The target is a TIGR04076 family protein.

Target sequence: MKNDECTIYIMKGEKCINKFKKDMSGWSLTIATGRVFPCTCEQMVSHLLPALAFGSRKDITVKVVPDEENSVST

Starting antibody Fv, with the heavy chain (HC) and light chain (LC) each numbered sequentially: VH: EVQLVQSGAEVKKPGSSVKVSCKASGGSLSNYAISWVRQAPGQGLEWMGAIIPIIGMTNYAQKFQGRVTITADESTSTAYMELSSLRSEDTAVYYCAREDLYIPEPTYWGQGTLVTVSS VL: NFMLTQPHSVSESPGKTVTISCTRSSGSIRSNAIQWYQQRPGSAPTTVIYEDDKRPSGVPDRFSGSIDSSSNSASLTISGLKTEDEADYYCQSYDSSADATIFGGGTKLTVL

Predicted structure:
């Protein structure tokens, strides 16, 4: 629970186009319209690979933001 | 221009299954999610589930979990919704709808498919 | 899941303005984008507003959407009402915590 919650943003320039959020129940993907899908780690990686592997698409970046985990202890 | 063309009306007996198709004319499904929504006669819209075809990622409404299966065939640009163990309450118009994964554009709807469940 | 509550019906005269409300029961109305769909009798729904206040190409500018955080609601406003606007209208959002799509119950608009 601690240190394993984060949000991964797929950015096009300064605009977030997709978001992955990890919580206690697993990963979820939010697409550009706001629709949410529960996903496995394998599905998350499969969706991320084009963004990570396509270096010629300089306006696509991936940001990983840890959630505020240090304020919560269980 | 985007068109979603659904399969024709069906009449089914209780306990059987139905599989409705949704073809994206003039395009592919690679950048899209396809969702399924039904509407019983005189009732509102009820979400059933969605798929991201390129990776097979699905999300089912809890009410339909275990009875609905949503699939897609990228080579024919077609999504499918199969609903099993049909009851008379499943009589409805079934719609597919398309959403872009990357651009927050408006949802585009198919024409609907009437499924009638009667003995 | 949260609920989106709409009035069952509204009516107004041609040329006038009507507003259809969509109130979210829990969590902030701003947490997820609001869509509005128009459904004429016997037809599939079509999008008239997406992302709270944006109009698809082909939708007249007399259709507008807004968000009111203090009442935790969204509104669809149709000015210059025409008889062709007579339809059912649905608001819709996503519940991120339940991974679900939420529709309002629908509002029947009658243009007298």
């Amino acid at each position: 629970m601690k240190n394993d919650e984060c949000t991964i943003y797929i950015m096009k320039g300064e605009k977030c186009i997709n978001k992955f959020k990890k919580d206690m129940s697993g990963w979820s993907l939010t697409i550009a319209t706001g629709r949410v899908f529960p996903c496995t780690c394998e599905q998350m990686v499969s969706h991320l690979l084009p963004a990570l592997a396509f270096g010629s698409r300089k306006d696509i970046t991936v940001k990983v933001v840890p959630d505020e985990e240090n304020s919560v202890s269980t | 221009e985007v068109q979603l063309v659904q399969s024709g009306a069906e009449v089914k007996k209780p306990g059987s299954s139905v599989k409705v198709s949704c073809k994206a004319s003039g395009g592919s499904l690679s950048n899209y999610a396809i969702s399924w929504v039904r509407q019983a006669p005189g009732q509102g819209l009820e979400w059933m589930g969605a798929i991201i075809p390129i990776i097979g990622m699905t999300n089912y409404a809890q009410k339909f979990q275990g009875r609905v299966t949503i699939t897609a065939d990228e080579s024919t640009s077609t999504a499918y919704m199969e609903l099993s163990s049909l009851r008379s309450e499943d009589t409805a118009v079934y719609y597919c709808a398309r959403e872009d994964l990357y651009i927050p554009e408006p949802t585009y709807w198919g024409q609907g498919t009437l499924v009638t469940v009667s003995s | 899941n949260f609920m989106l509550t709409q009035p069952h019906s509204v009516s107004e005269s041609p040329g006038k303005t009507v507003t259809i409300s969509c109130t979210r029961s829990s969590g902030s109305i701003r947490s997820n984008a609001i869509q509005w769909y128009q459904q004429r009798p016997g037809s599939a729904p079509t999008t008239v507003i997406y992302e709270d206040d944006k109009r698809p190409s082909g939708v007249p500018d007399r259709f507008s959407g807004s968000i009111d955080s203090s009442s935790n609601s969204a509104s669809l406003t149709i000015s210059g009402l025409k008889t062709e606007d007579e339809a059912d209208y649905y608001c819709q959002s996503y519940d991120s915590s339940a991974d679900a799509t939420i529709f309002g119950g629908g509002t029947k608009l009658t243009v007298l």

All structures and effects on binding described here are predicted by computation, and none has been measured experimentally.

Trial 1 swaps A to W at HC position 50 and Y to A at LC position 94, and the variant ranks worse than the start. HC A50, in CDR-H2, lies against target R35 and F37, while LC Y94, in CDR-L3, covers target G34 and R35. The variant cannot be placed reliably on the target. Tryptophan may crowd a tight space, or alanine may leave a gap.

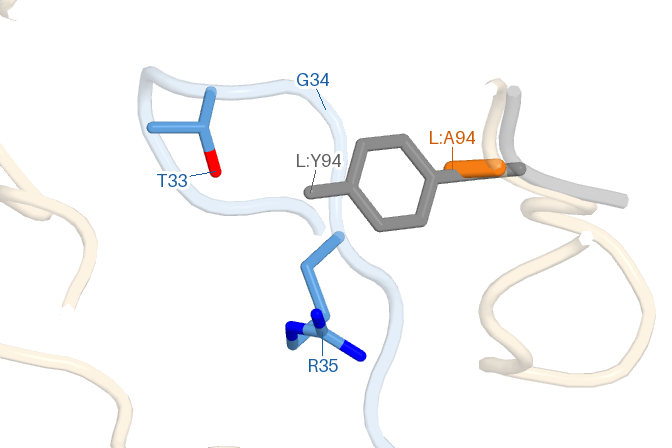
Y to A at LC position 94, overlaid on the earlier pose near target G34 and R35, with the old side chain gray, the new orange and the target blue. Each close-up shows one of several predicted models, with close polar atoms joined by dashes; only those that persist from model to model count as bonds in the text.

Trial 2 swaps I to V at HC position 51 and D to R at LC position 99, which is predicted to strengthen binding. HC position 51 gives up a marginal contact with target F37. LC R99 keeps the aspartate's contact with target P38 but not V36, and the HC G56 backbone gains a hydrogen bond to target Q43. That bond may contribute, though neither swap is tested alone. Both are carried forward.

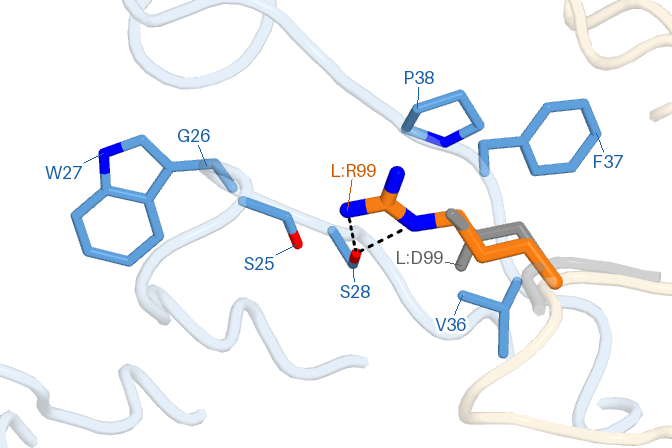
D to R at LC position 99, beside target S28, V36 and P38.

Trial 3 combines Y to G at HC position 102, Y to W at LC position 94 and S to K at LC position 96. It ranks far worse than the best design so far. Neither LC residue has a stable contact beforehand, whereas HC Y102, in CDR-H3, meets target I17, N18 and H47. Losing that ring is a plausible cause, but the new arrangement is uncertain.

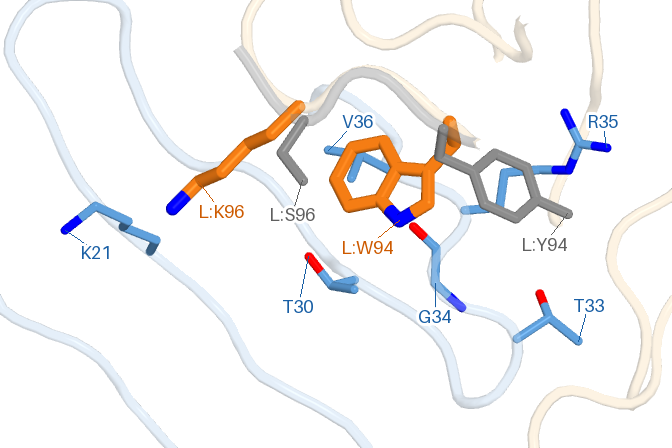
Y to W at LC position 94 and S to K at 96, overlaid on the earlier pose near target G34, R35 and V36.

In trial 4, S to A at HC position 35 and S to M at LC position 96 leave the ranking about the same. The alanine, in CDR-H1, cannot keep serine's hydrogen bond to target R35, and the HC G56 bond also disappears. New contacts from LC M96 to target V36 and HC P104 to target K15 may compensate. Neither swap is kept.

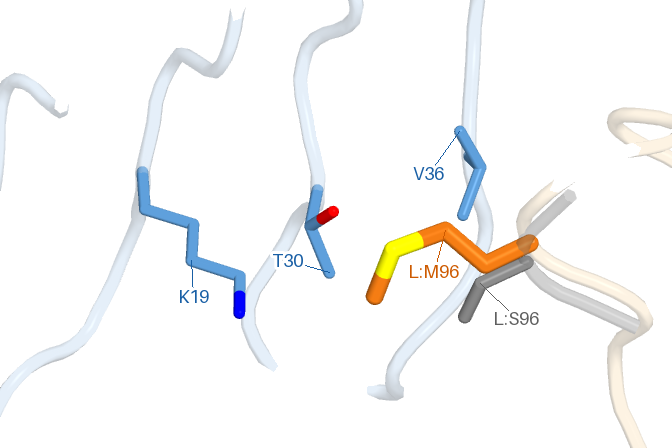
S to M at LC position 96, with target K19, T30 and V36.

Trial 5, I to V at HC position 52 with P to I at HC position 104, is predicted to weaken binding greatly. HC I52 rests on target F37 and HC P104 on target A32, and no dependable pose emerges for their replacements. Valine may cover the aromatic ring less well, and removing proline may loosen CDR-H3.

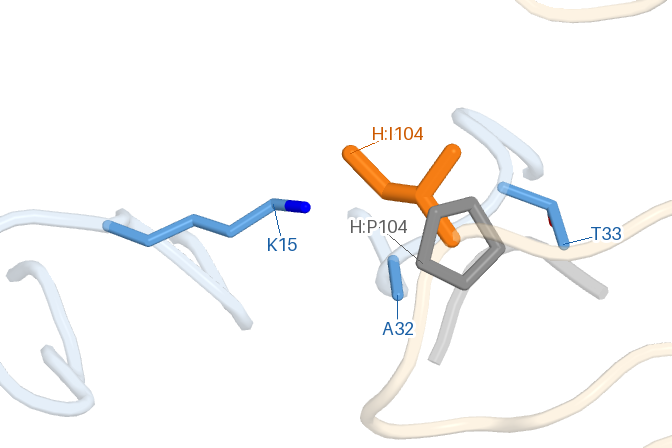
P to I at HC position 104, near target K15, A32 and T33.

Trial 6 swaps D to H at HC position 100 and Y to F at HC position 102, and ranks better. Histidine, like aspartate, only grazes target I31 and A32. Phenylalanine stays against target N18 and H47 but leaves I17. These contacts do not explain the gain. The variant becomes the best design so far.

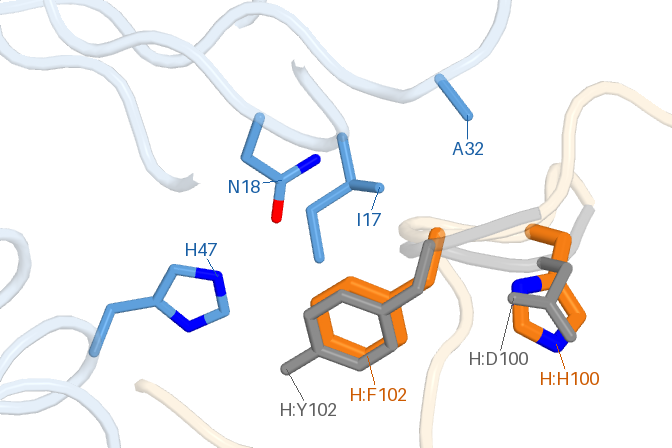
D to H at HC position 100 and Y to F at 102, with target N18, A32 and H47.

Trial 7 swaps M to V at HC position 57 and F to L at HC position 102. The pair is predicted to weaken binding. Valine retains target F37 and Q43 and adds C39, while leucine trades target N18 and H47 for I17. The lost aromatic packing may outweigh the additions, which include a salt bridge from LC R99 to target D23.

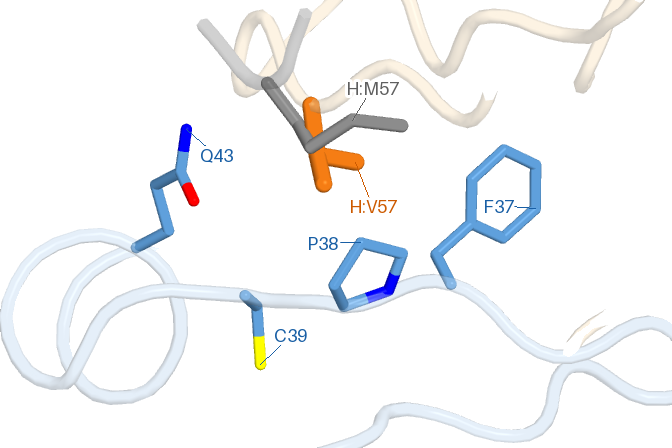
M to V at HC position 57, beside target F37, C39 and Q43.

With N to Y at HC position 59 and E to D at LC position 51, trial 8 ranks far worse. Beforehand, HC N59 touches target P38, and LC E51, in CDR-L2, touches target T33 and G34. Tyrosine could be too bulky or aspartate too short, but the modelled complex is too uncertain to tell.

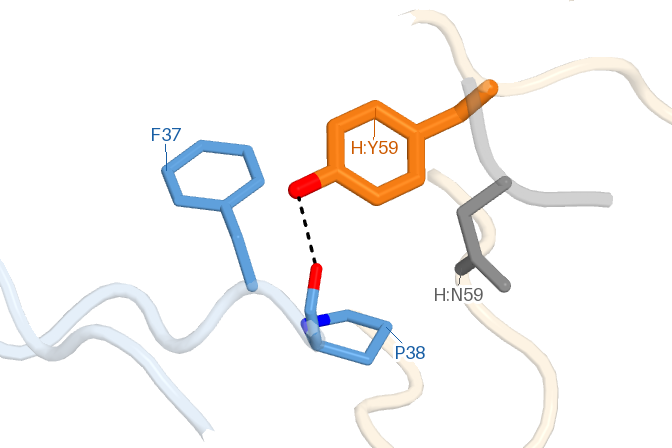
N to Y at HC position 59, next to target F37 and P38.

Trial 9 changes I to P at HC position 55 and M to I at HC position 57, and ranks worse. Proline keeps target H47 while exchanging Q43 for S46. HC I57 reaches target C39 and Q43 but loses methionine's contact with F37. A branched side chain may follow this surface less well than flexible methionine, and proline may also strain CDR-H2.

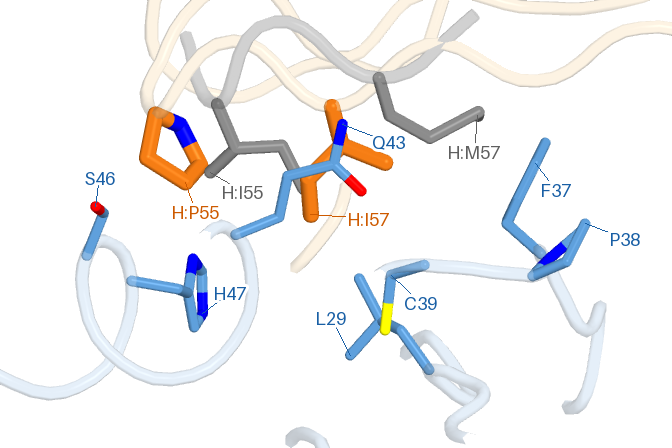
I to P at HC position 55 and M to I at 57, with target F37, Q43 and H47.

Trial 10 swaps P to S at HC position 104, Y to F at LC position 94 and S to F at LC position 96. Together they are predicted to weaken binding sharply. In the best design so far, HC P104 meets target A32, LC Y94 meets target V36 and P38, and LC S96 hydrogen-bonds to target D23 and, through its backbone, S25. The variant has no trustworthy pose. Loss of the serine hydroxyl or of proline's rigidity could be responsible.

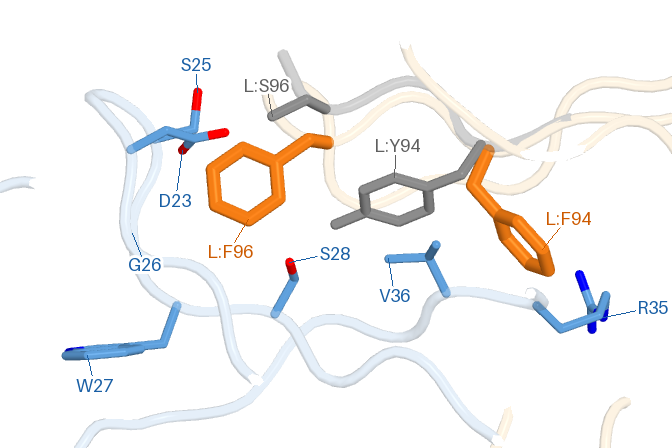
Y to F at LC position 94 and S to F at 96, overlaid on the earlier pose near target D23, S25 and V36.

Trial 11 makes three HC swaps, I to W at position 52, I to Q at position 54 and I to T at position 55, and ranks far worse. HC I52 contacts target F37, HC I54 brushes target H47, and HC I55 lies against target Q43 and H47. The new contacts cannot be assigned, though tryptophan may be too large for the space beside target F37.

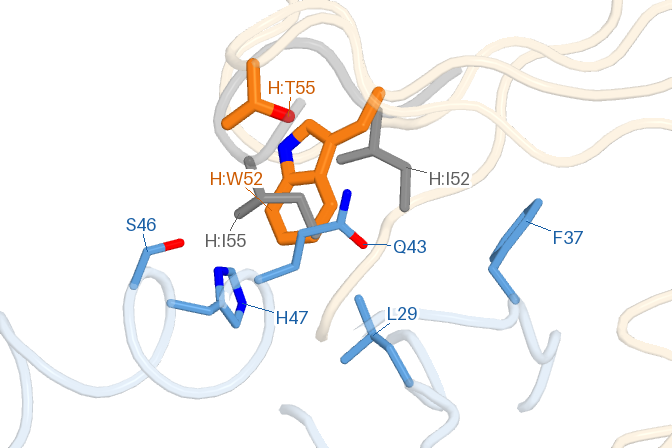
I to W at HC position 52 and I to T at 55, overlaid on the earlier pose near target F37, Q43 and H47.

In trial 12, E to I at HC position 99 and F to M at HC position 102 are predicted to weaken binding substantially. HC E99 forms a salt bridge with target R35 that isoleucine cannot make, and methionine removes the ring lying against target N18 and H47. Either loss could explain why no convincing complex is modelled.

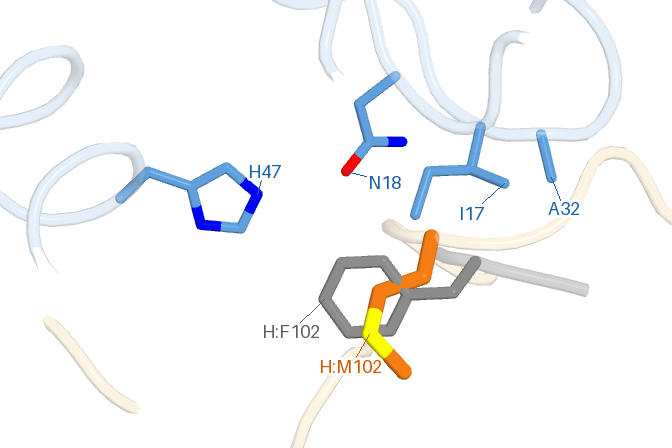
F to M at HC position 102, overlaid on the earlier pose near target N18 and H47.

Trial 13 swaps I to S at HC position 55, F to Y at HC position 102 and E to G at HC position 105. The result ranks better. Serine keeps target H47 and shifts from Q43 to S46. Tyrosine keeps target N18, leaves H47 and adds I17, A51 and F54, while HC position 105 still only skims target T33. HC I52 and M57 now reach target H47, and HC I54 reaches target P50, suggesting that the loops settle closer to the target's helical surface. All three swaps are carried forward, and their effects cannot be separated.

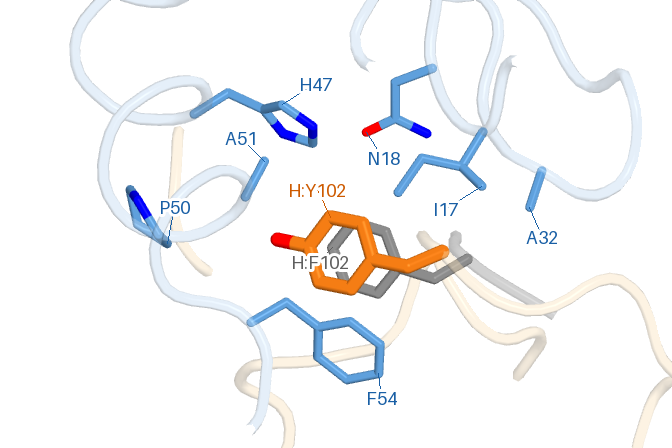
F to Y at HC position 102, among target I17, N18, A51 and F54.

Trial 14 applies M to V at HC position 57 and Y to L at HC position 102 to this new background, and ranks far worse. Valine holds target F37 and Q43 but loses L29, C39 and H47, and leucine makes only glancing contacts. The contacts just gained by HC I52 and I54 vanish, as does the HC G56 hydrogen bond. The shorter side chains appear unable to fill this broader interface.

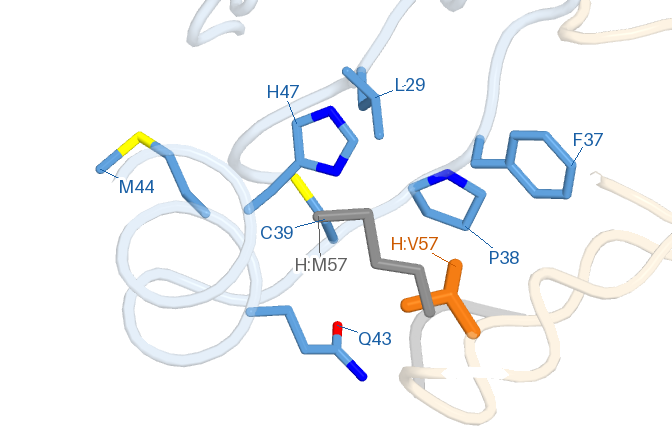
M to V at HC position 57, with target L29, F37, Q43 and H47.

Trial 15 combines H to G at HC position 100, I to D at HC position 103 and Y to E at LC position 94. Predicted binding is essentially unchanged. Both HC positions lose their packing against target F54. HC D103 forms salt bridges with target K12 and R57 but sits near the like-charged D59, and LC E94 pairs with target R35. The new charge pairs may only offset the repulsion and lost packing. The swaps are not kept.

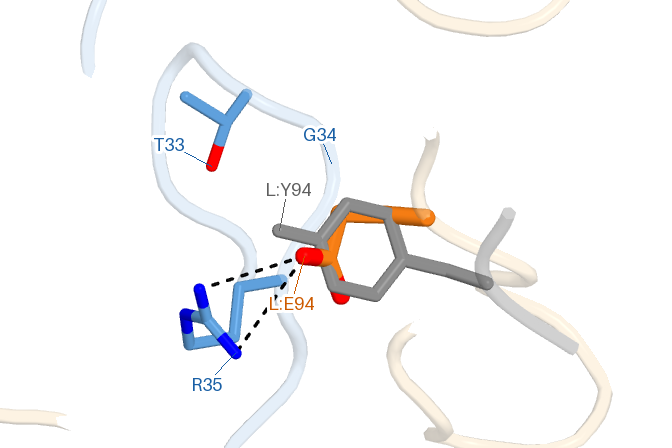
Y to E at LC position 94, beside target T33, G34 and R35.

Trial 16, A to I at HC position 33 with E to D at HC position 99, ranks worse. Isoleucine adds target R35 to alanine's contact with F37. Aspartate preserves the salt bridge to target R35 but loses glutamate's packing and its hydrogen bond to target T33. HC L101 also loses its contacts with target I31 and A32. Charge alone may therefore be insufficient at HC position 99, although added bulk at HC position 33 could also displace CDR-H3.

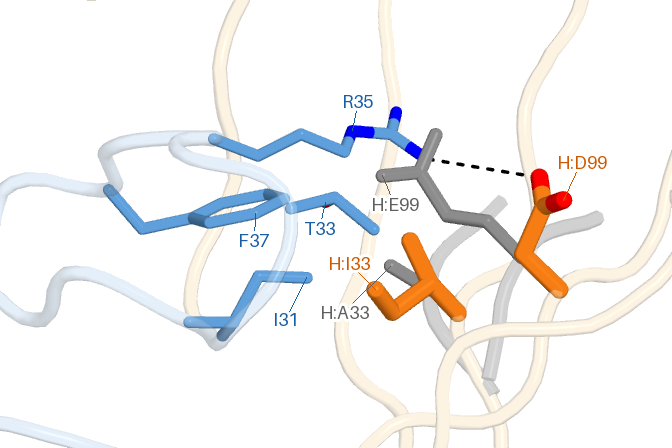
A to I at HC position 33 and E to D at 99, with target I31, T33, R35 and F37.

Trial 17 swaps V to L at HC position 51, I to N at HC position 52 and M to L at HC position 57, and is predicted to weaken binding markedly. HC position 51 remains peripheral. Asparagine keeps target F37 and hydrogen-bonds to H47, but HC L57 loses target L29 and H47. HC I54, G56 and Y102 lose target P50, Q43 and I17, respectively. New polar contacts, including a salt bridge from LC E51 to target K15, seem not to replace what is lost.

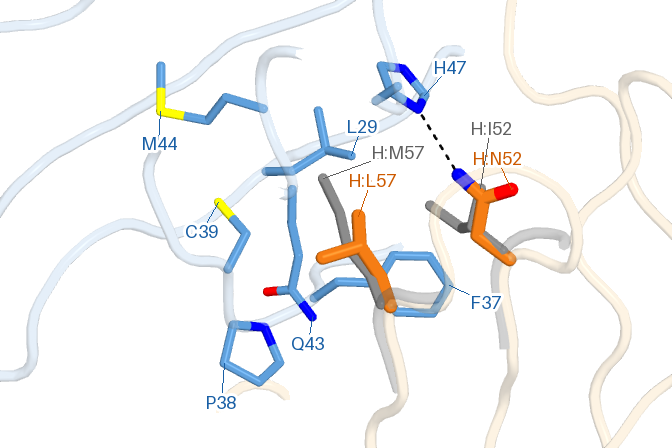
I to N at HC position 52 and M to L at 57, near target L29, F37 and H47.

The best design overall comes from trial 13: VH: EVQLVQSGAEVKKPGSSVKVSCKASGGSLSNYAISWVRQAPGQGLEWMGAVIPISGMTNYAQKFQGRVTITADESTSTAYMELSSLRSEDTAVYYCAREHLYIPGPTYWGQGTLVTVSS VL: NFMLTQPHSVSESPGKTVTISCTRSSGSIRSNAIQWYQQRPGSAPTTVIYEDDKRPSGVPDRFSGSIDSSSNSASLTISGLKTEDEADYYCQSYDSSARATIFGGGTKLTVL

It carries HC V51, S55, H100 and G105 and LC R99, with HC position 102 back at tyrosine. It ranks far better than the start, and its interface is predicted with moderate confidence.

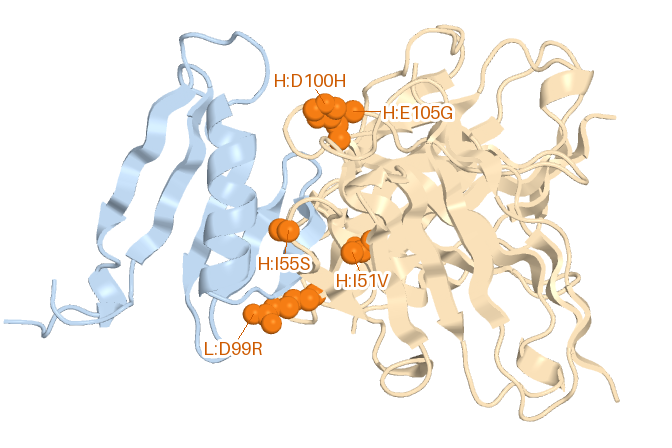
The final complex, with the target pale blue, the binder pale orange and side chains that differ from the start as orange spheres.

For this target, the predictions favor an interface carried mainly by CDR-H2 and CDR-H3, although every preference is inferred from combined swaps. Around target F37 and H47, they favor hydrophobic side chains of suitable shape, with isoleucine at HC position 52 and long, flexible methionine at HC position 57. Small residues suit HC positions 33, 50 and 55. At HC position 99, glutamate offers both the charge to pair with target R35 and the reach to bond with T33. HC position 102 does best with an aromatic ring beside target N18, and HC position 104 with proline against target A32. The LC adds support through Y94 near target R35 and R99 near target P38. The predictions disfavor combinations that add bulk beside target F37 and P38, branch HC position 57, shorten or neutralize HC E99, replace HC P104 or remove the ring at HC position 102. New salt bridges bring no predicted gain where packing is lost along with them.